# Interface mutations in a minibinder against ribosomal protein uL18

The target is bacterial uL18, a protein of the large ribosomal subunit. Its binding site spans several β-strands, the adjoining loops and part of a helix.

Target sequence: MSLERKVAQSARRRALRVRGKFKTIGNTLPRVSVFRSSQHMYAQVIDDQAQRTLVSCSSLEFEVSGDKKTVAKAIGLELAKRALEKKIDAAVFDRGQFLYHGRVKALADGLREGGMRI

Starting 72-residue binder: SRIYRLLRQLKIYFRHFKQGRLTFVEFMGIFDFIKGALYRRYRNDPDFERVLREFEAIKREAERIHRARLSQ

The predicted pose of the binder on its target:
Amino acid sequence: MSLERKVAQSARRRALRVRGKFKTIGNTLPRVSVFRSSQHMYAQVIDDQAQRTLVSCSSLEFEVSGDKKTVAKAIGLELAKRALEKKIDAAVFDRGQFLYHGRVKALADGLREGGMRI
Amino acid sequence: SRIYRLLRQLKIYFRHFKQGRLTFVEFMGIFDFIKGALYRRYRNDPDFERVLREFEAIKREAERIHRARLSQ
Repeated sequence: MSLERKVAQSARRRALRVRGKFKTIGNTLPRVSVFRSSQHMYAQVIDDQAQRTLVSCSSLEFEVSGDKKTVAKAIGLELAKRALEKKIDAAVFDRGQFLYHGRVKALADGLREGGMRI
Repeated sequence: SRIYRLLRQLKIYFRHFKQGRLTFVEFMGIFDFIKGALYRRYRNDPDFERVLREFEAIKREAERIHRARLSQ
């Protein structure tokens, strides 16, 4: 990634936050819930006050490759895109029962690169 | 048939829900996602209606469990 791209990406995120275009739901941030099986990974952005999933993405939407970290990062990028389309730019990352490394970390990295504050 | 692969996956997540490893809202999010895949990929499969009935039975049971937990 070029320095120009990194600077532009950072400036865009800061400007969006300053303008207030992306707001939290009520006074409580939505939660990114992650569930990982041996074959597949599911990630959801959940509004716990409304008890409703706002957006989701799964490894079932991608061709399975031998590199599950690459697929997990793609899930994070796509989930961020879907969240931003619904004006959600920040969430609390809930790793649940899973350690924060490997596929779970790759997903969180994808969310951040896609423009979400995690 | 490959349609039963989706049913097996749903049953795995339903077991996790029964064990308390998934909340109701998390399970229902996964349920809705997998049901979407069922419609997109297997709507014309000869076993579609049978598998759909199994999906709806799992949903009803999840709702029953959830309601029972709320009343405790």

In the starting complex, binder helices 1 and 2 and the loop between them cover target Phe35 and Tyr42, while binder Glu26 pairs with target Arg31. Each candidate mutates the reference, meaning the best binder so far, and is compared with it. All structures and binding effects come from computation, not from measurement.

## Helix 2 and the connecting loop

The Ile30 to Ser variant is predicted to engage the target less strongly than the reference does. Ile30, in binder helix 2, rests against target Tyr42, whereas serine hydrogen-bonds to target Gln44 and makes a backbone hydrogen bond with Thr53. The binder shifts, and its Val25 leaves target Ile46 and Arg52, suggesting that nonpolar bulk at position 30 helps hold the helix in place.

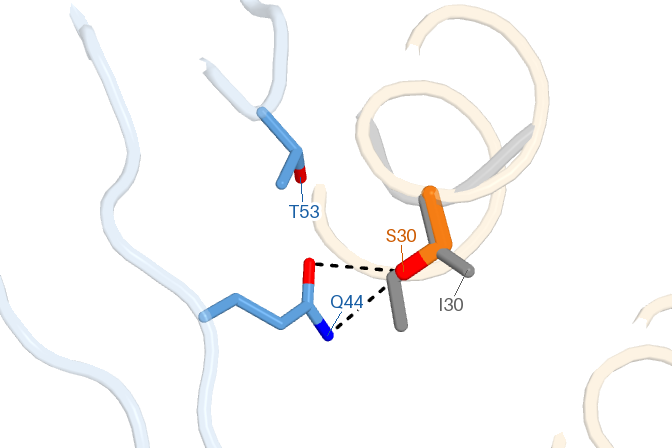
Ile30 to Ser is shown with the old binder laid onto the new pose, the old side chain in gray, the new one in orange, and target Gln44 and Thr53 in blue. Dashes in these pictures mark polar contacts in a single prediction; the description keeps to bonds found in a majority of the models.

The predicted affinity conferred by Arg21 to Thr with Glu26 to Leu trails that of the reference by a wide margin. Binder Arg21, in the loop, only grazes target Phe35 and Gln97, but Glu26 forms a salt bridge with target Arg31 and a hydrogen bond with Ser33. Leucine can supply neither, which may explain the loss, although the candidate has no reliable pose and the mutations are not separated.

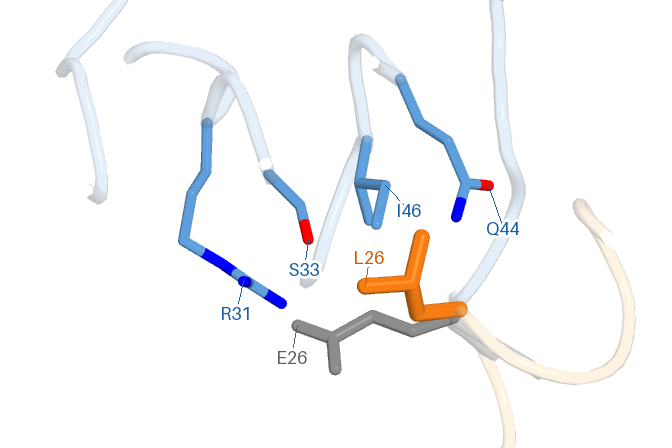
Glu26 to Leu is laid onto the earlier pose beside target Arg31, Ser33, Gln44 and Ile46.

When introduced into this binder, Arg21 to Gln has essentially no effect on predicted binding. Glutamine keeps only a glancing contact with target Gln97, so the positive charge at this loop position appears dispensable. The reference is unchanged.

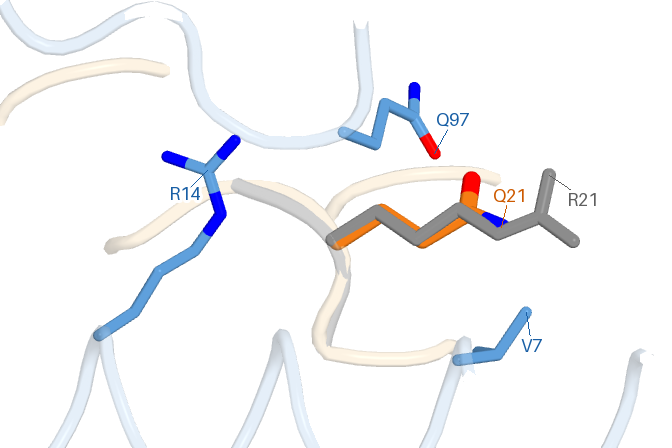
Arg21 to Gln is shown with target Val7, Arg14 and Gln97.

Gly29 to Tyr with Arg41 to Tyr is a large loss for modelled binding. In the reference, binder Gly29 lightly touches target Gln44 and Thr53, and binder Arg41 hydrogen-bonds to the backbone of target Leu60. A ring in place of glycine may crowd the strands, and the arginine bond may be lost, but the candidate cannot be placed confidently enough to tell.

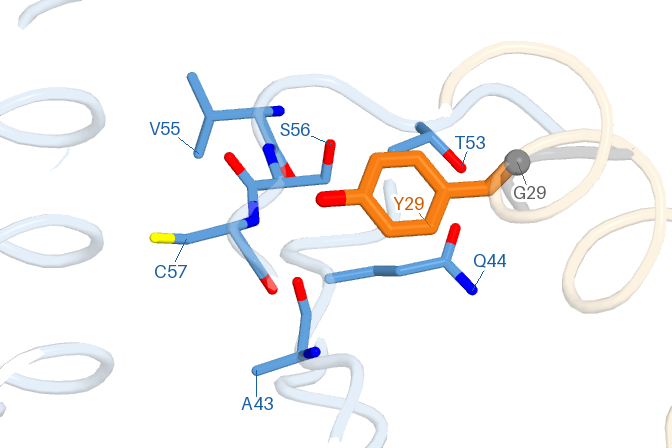
Gly29 to Tyr is laid onto the earlier pose near target Gln44, Thr53, Val55 and Ser56.

## Helix contacts with the target's serine loop and strands

For the Ile12 to Glu variant, the computed result is a gain in binding over the reference. Ile12, in binder helix 1, has no stable target contact, whereas glutamate hydrogen-bonds to both the backbone and the side chain of target Ser38. Binder Tyr13 also settles against target Ser37. A carboxylate plausibly suits this loop because it can accept bonds from amide and hydroxyl groups alike. This candidate becomes the reference.

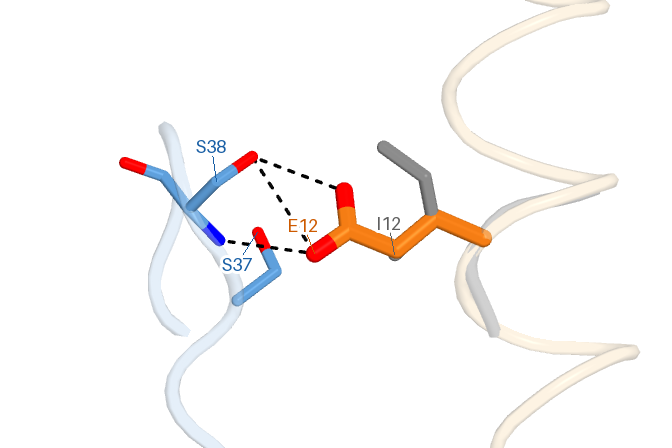
Ile12 to Glu is shown with target Ser37 and Ser38.

The variant combining Glu26 to Gly and Ile34 to Ser is predicted to engage the target far less strongly than the reference does. It removes the carboxylate that pairs with target Arg31 and a nonpolar side chain that lies against target Tyr42, and glycine may also loosen helix 2. No dependable pose emerges, and either mutation could contribute.

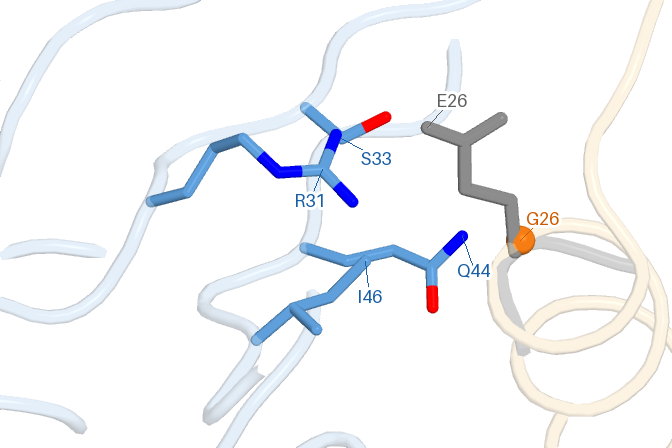
Glu26 to Gly is laid onto the earlier pose beside target Arg31, Ser33, Gln44 and Ile46.

The expected affinity conferred by Arg21 to Ile with Glu26 to Leu falls far below that of the reference. The placement of this candidate is also uncertain. Because binder Arg21 makes little contact and tolerates glutamine, the likelier cause is the loss of the glutamate's bonds to target Arg31 and Ser33.

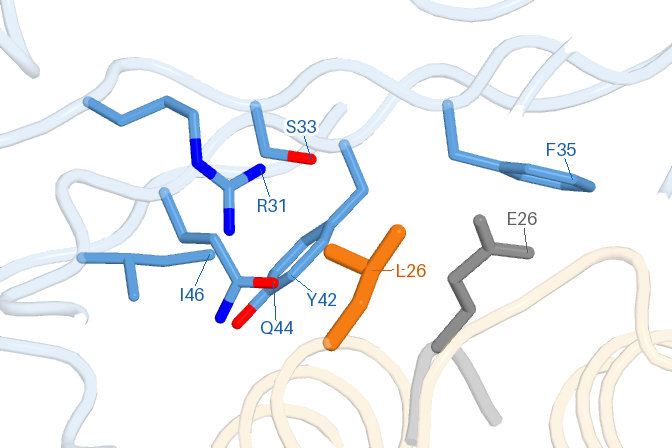
Glu26 to Leu is shown among target Arg31, Ser33, Phe35, Tyr42, Gln44 and Ile46.

When introduced into helix 1, Tyr13 to Phe leaves predicted binding about the same. The ring still lies against target Phe35, Ser37 and Tyr42, and only the hydrogen bond to Ser37 disappears. The hydroxyl therefore seems to add little, and the mutation is not carried forward.

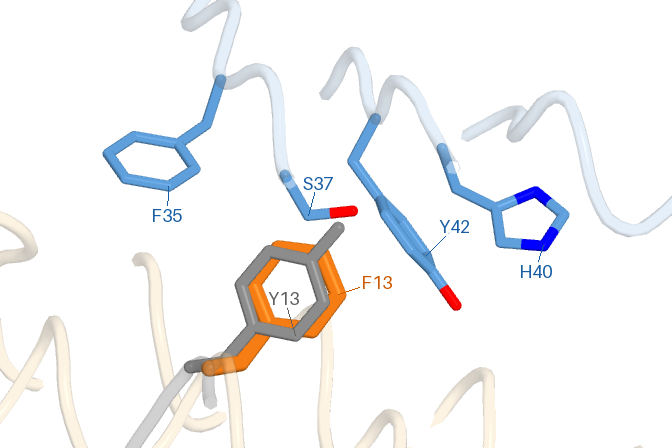
Tyr13 to Phe is shown with target Phe35, Ser37, His40 and Tyr42.

## Contacts around target Tyr42, Arg31 and Gln97

Gln9 to Glu with Phe33 to Ile is a large gain for predicted binding. Binder Gln9 only brushes target His40, Tyr42 and Leu60, while glutamate hydrogen-bonds to Ser37 and Tyr42 and leans on the latter. At binder position 33, isoleucine keeps the contacts with target Tyr42, Ser58 and Leu60 and exchanges Glu61 for Ser56.

Binder Glu26 and Ile30 now reach target Phe35, although binder His16 leaves it and Tyr13 loses its bond to target Ser37. The new hydrogen bonds are a plausible source of the gain, but this candidate does not isolate either mutation. Both enter the reference.

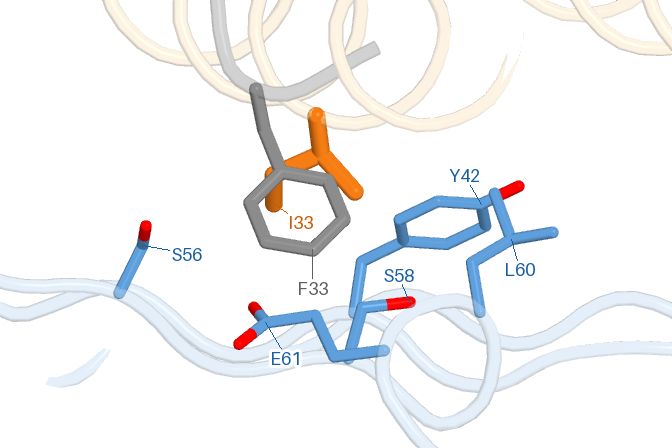
Phe33 to Ile is shown with target Tyr42, Ser56, Ser58, Leu60 and Glu61.

For the Glu26 to Val variant, the computed result is a large loss of binding relative to the reference. Valine retains the backbone hydrogen bond with target Gln44 but gives up the salt bridge to Arg31, the bond to Ser33 and the packing against Ser33 and Phe35. This single mutation shows that position 26 matters in its own right, probably through these side-chain contacts.

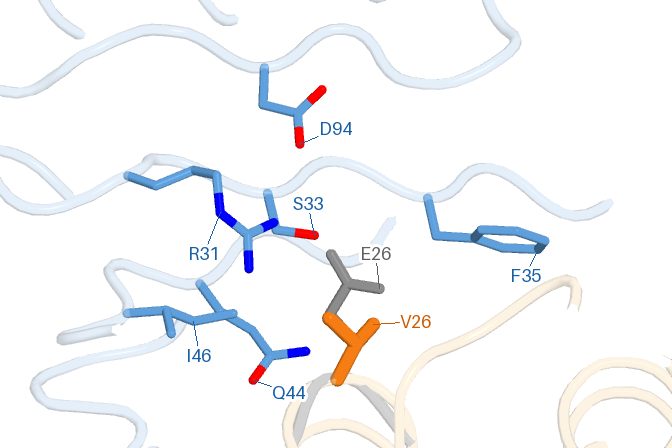
Glu26 to Val is shown with target Arg31, Ser33, Phe35 and Gln44.

The Glu9 to Phe variant is predicted to engage the target about as strongly as the reference does. Phenylalanine gives up the bonds to target Ser37 and Tyr42 and lies against Gln39 and His40. Binder Tyr13 takes over both hydrogen bonds, and binder His16 replaces Glu26 against target Phe35. These exchanges appear to balance, and the reference keeps Glu9.

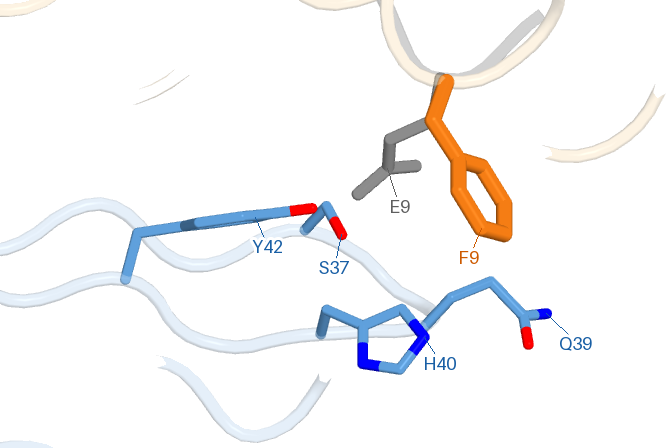
Glu9 to Phe is shown with target Ser37, Gln39, His40 and Tyr42.

The modelled affinity conferred by Glu9 to Ile trails that of the reference by a large margin. Isoleucine scarcely reaches target Tyr42, and binder Glu26 and Ile30 lose contact with target Phe35, though binder His16 regains it. Unlike with phenylalanine, nothing replaces the lost hydrogen bonds, which may be why the two nonpolar residues fare so differently.

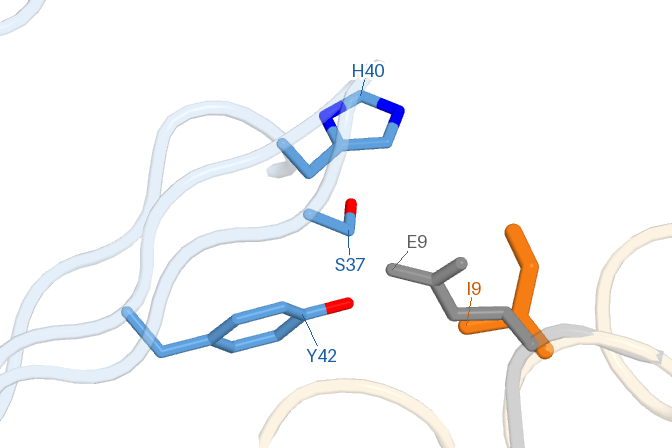
Glu9 to Ile is shown with target Ser37, His40 and Tyr42.

When introduced into the current reference, Arg21 to Gln again has no appreciable effect on predicted binding. Glutamine now rests against target Gln97 and forms a backbone hydrogen bond with it, where arginine makes only marginal contact. The added contacts bring no evident benefit, and Arg21 stays in the binder.

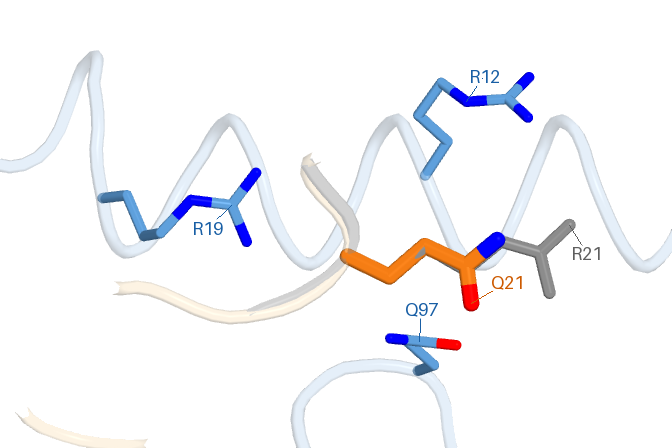
Arg21 to Gln is shown with target Arg12, Arg19 and Gln97.

Glu26 to Lys with Arg40 to Ala is a large loss for computed binding. Lysine keeps the hydrogen bonds with target Ser33 and Gln44 and touches Ile46, but it puts a positive charge beside Arg31. Alanine removes a bond from binder Arg40, in helix 2, to the backbone of target Leu60. Charge repulsion fits the other results at position 26, although the share due to alanine is unresolved.

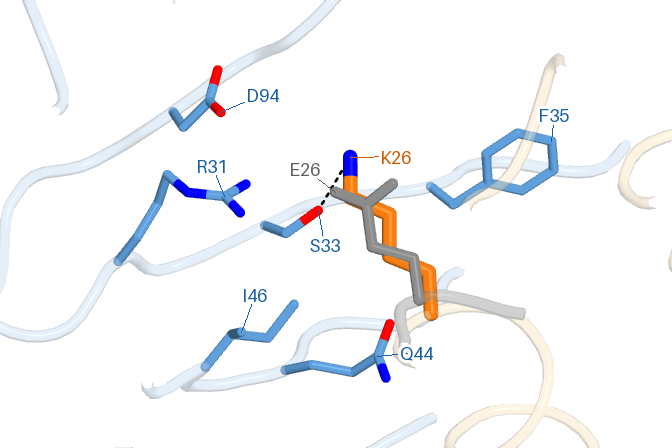
Glu26 to Lys is shown with target Arg31, Ser33, Gln44, Ile46 and Asp94.

## The surfaces around target Phe35 and Leu60

For the Tyr13 to Val variant, the predicted result is a gain in binding over the reference. Tyrosine lies against target Phe35 and Tyr42, whereas valine only skims Phe35, so its own contacts do not explain the gain. Elsewhere, binder Leu6, Glu9 and Glu12 gain packing against target Leu60, His40 and Ser37, respectively, while binder Glu26 leaves target Phe35. The smaller side chain may let helix 1 sit closer. This candidate becomes the reference.

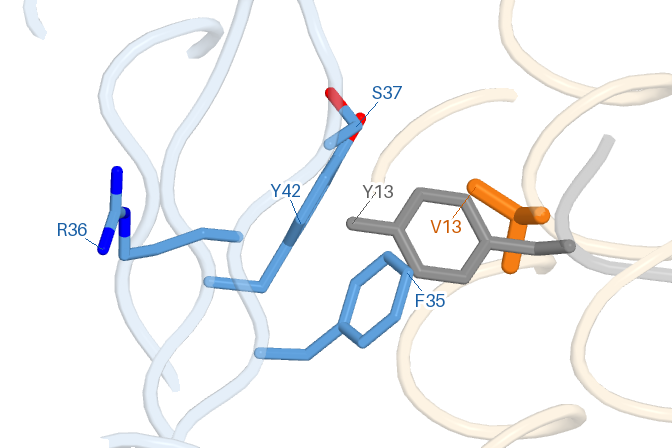
Tyr13 to Val is shown with target Phe35, Arg36, Ser37 and Tyr42.

The Glu12 to His variant is expected to engage the target about as strongly as the reference does. Histidine trades the contacts with target Ser37 and Ser38 for packing against Phe35. Binder Val13 also closes on that ring and binder His16 bonds to target Gln97, while binder Glu9 leaves target His40. The new contacts seem to offset those lost, and Glu12 is retained.

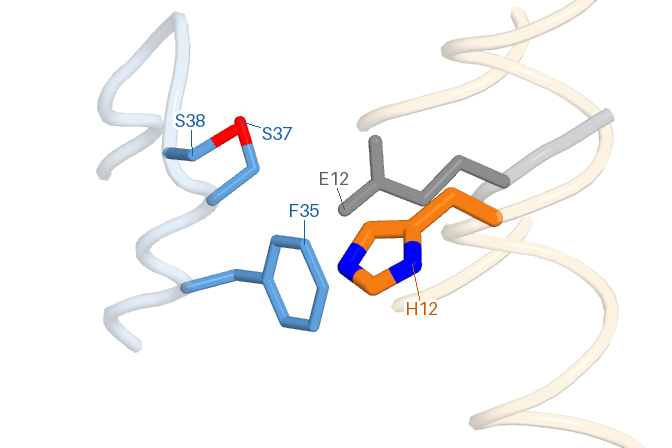
Glu12 to His is shown with target Phe35, Ser37 and Ser38.

The predicted affinity conferred by Ile33 to Arg roughly equals that of the reference. Packing against target Tyr42, Ser56, Ser58 and Leu60 gives way to a hydrogen bond with Ser56 and a salt bridge with Glu61. The lost packing and the nearby positive charge of target Arg82 may cancel these polar gains, and the binder keeps Ile33.

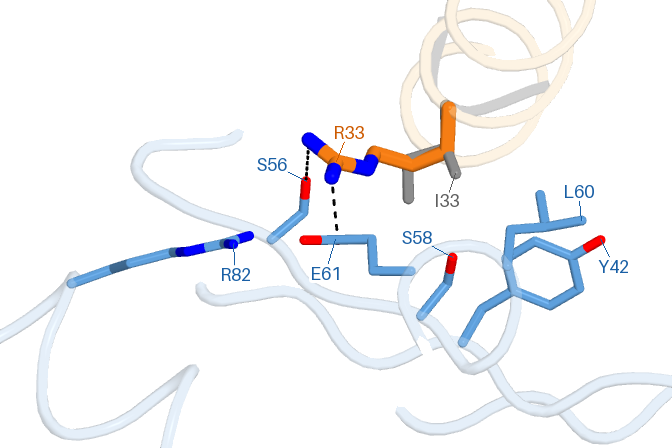
Ile33 to Arg is shown with target Tyr42, Ser56, Ser58, Leu60, Glu61 and Arg82.

## The whole interface

The best design carries Gln9 to Glu, Ile12 to Glu, Tyr13 to Val and Phe33 to Ile. It is predicted to bind far better than the starting binder, and its interface is modelled with confidence.

Final binder sequence: SRIYRLLRELKEVFRHFKQGRLTFVEFMGIFDIIKGALYRRYRNDPDFERVLREFEAIKREAERIHRARLSQ

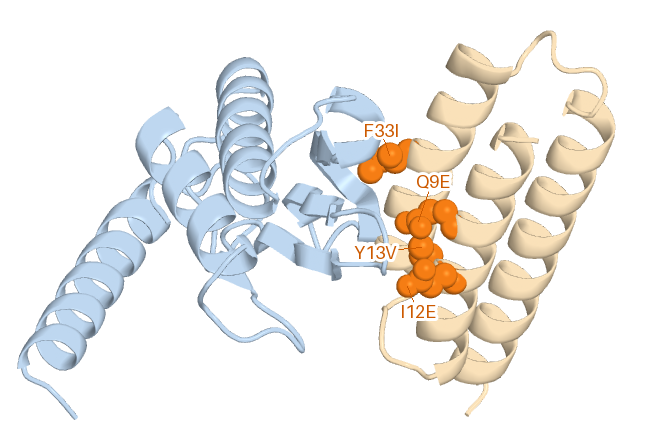
The final complex is shown with the target in pale blue, the binder in pale orange and the side chains that differ from the start as orange spheres.

The predictions favor glutamate at binder position 26, where it pairs with target Arg31 and bonds to Ser33 despite the nearby negative charge of Asp94. Around it, nonpolar binder residues Leu22, Val25, Ile30, Ile33 and Ile34 cover target Phe35, Tyr42, Ile46 and Leu60. Position 33 also accepts arginine, and loop position 21 does as well with glutamine as with arginine.

On helix 1, the predictions favor side chains that reach the target between Phe35 and Tyr42. Glutamates at binder positions 9 and 12 do so through hydrogen bonds, while phenylalanine at 9 or histidine at 12 does about as well with different contacts. At position 13, the smaller valine is preferred to tyrosine.

The changes to avoid are isoleucine at binder position 9, serine at 30 and the pair of tyrosines at 29 and 41. Above all, the predictions favor keeping Glu26, since every candidate that replaces it, alone or with another mutation, is computed to bind far worse.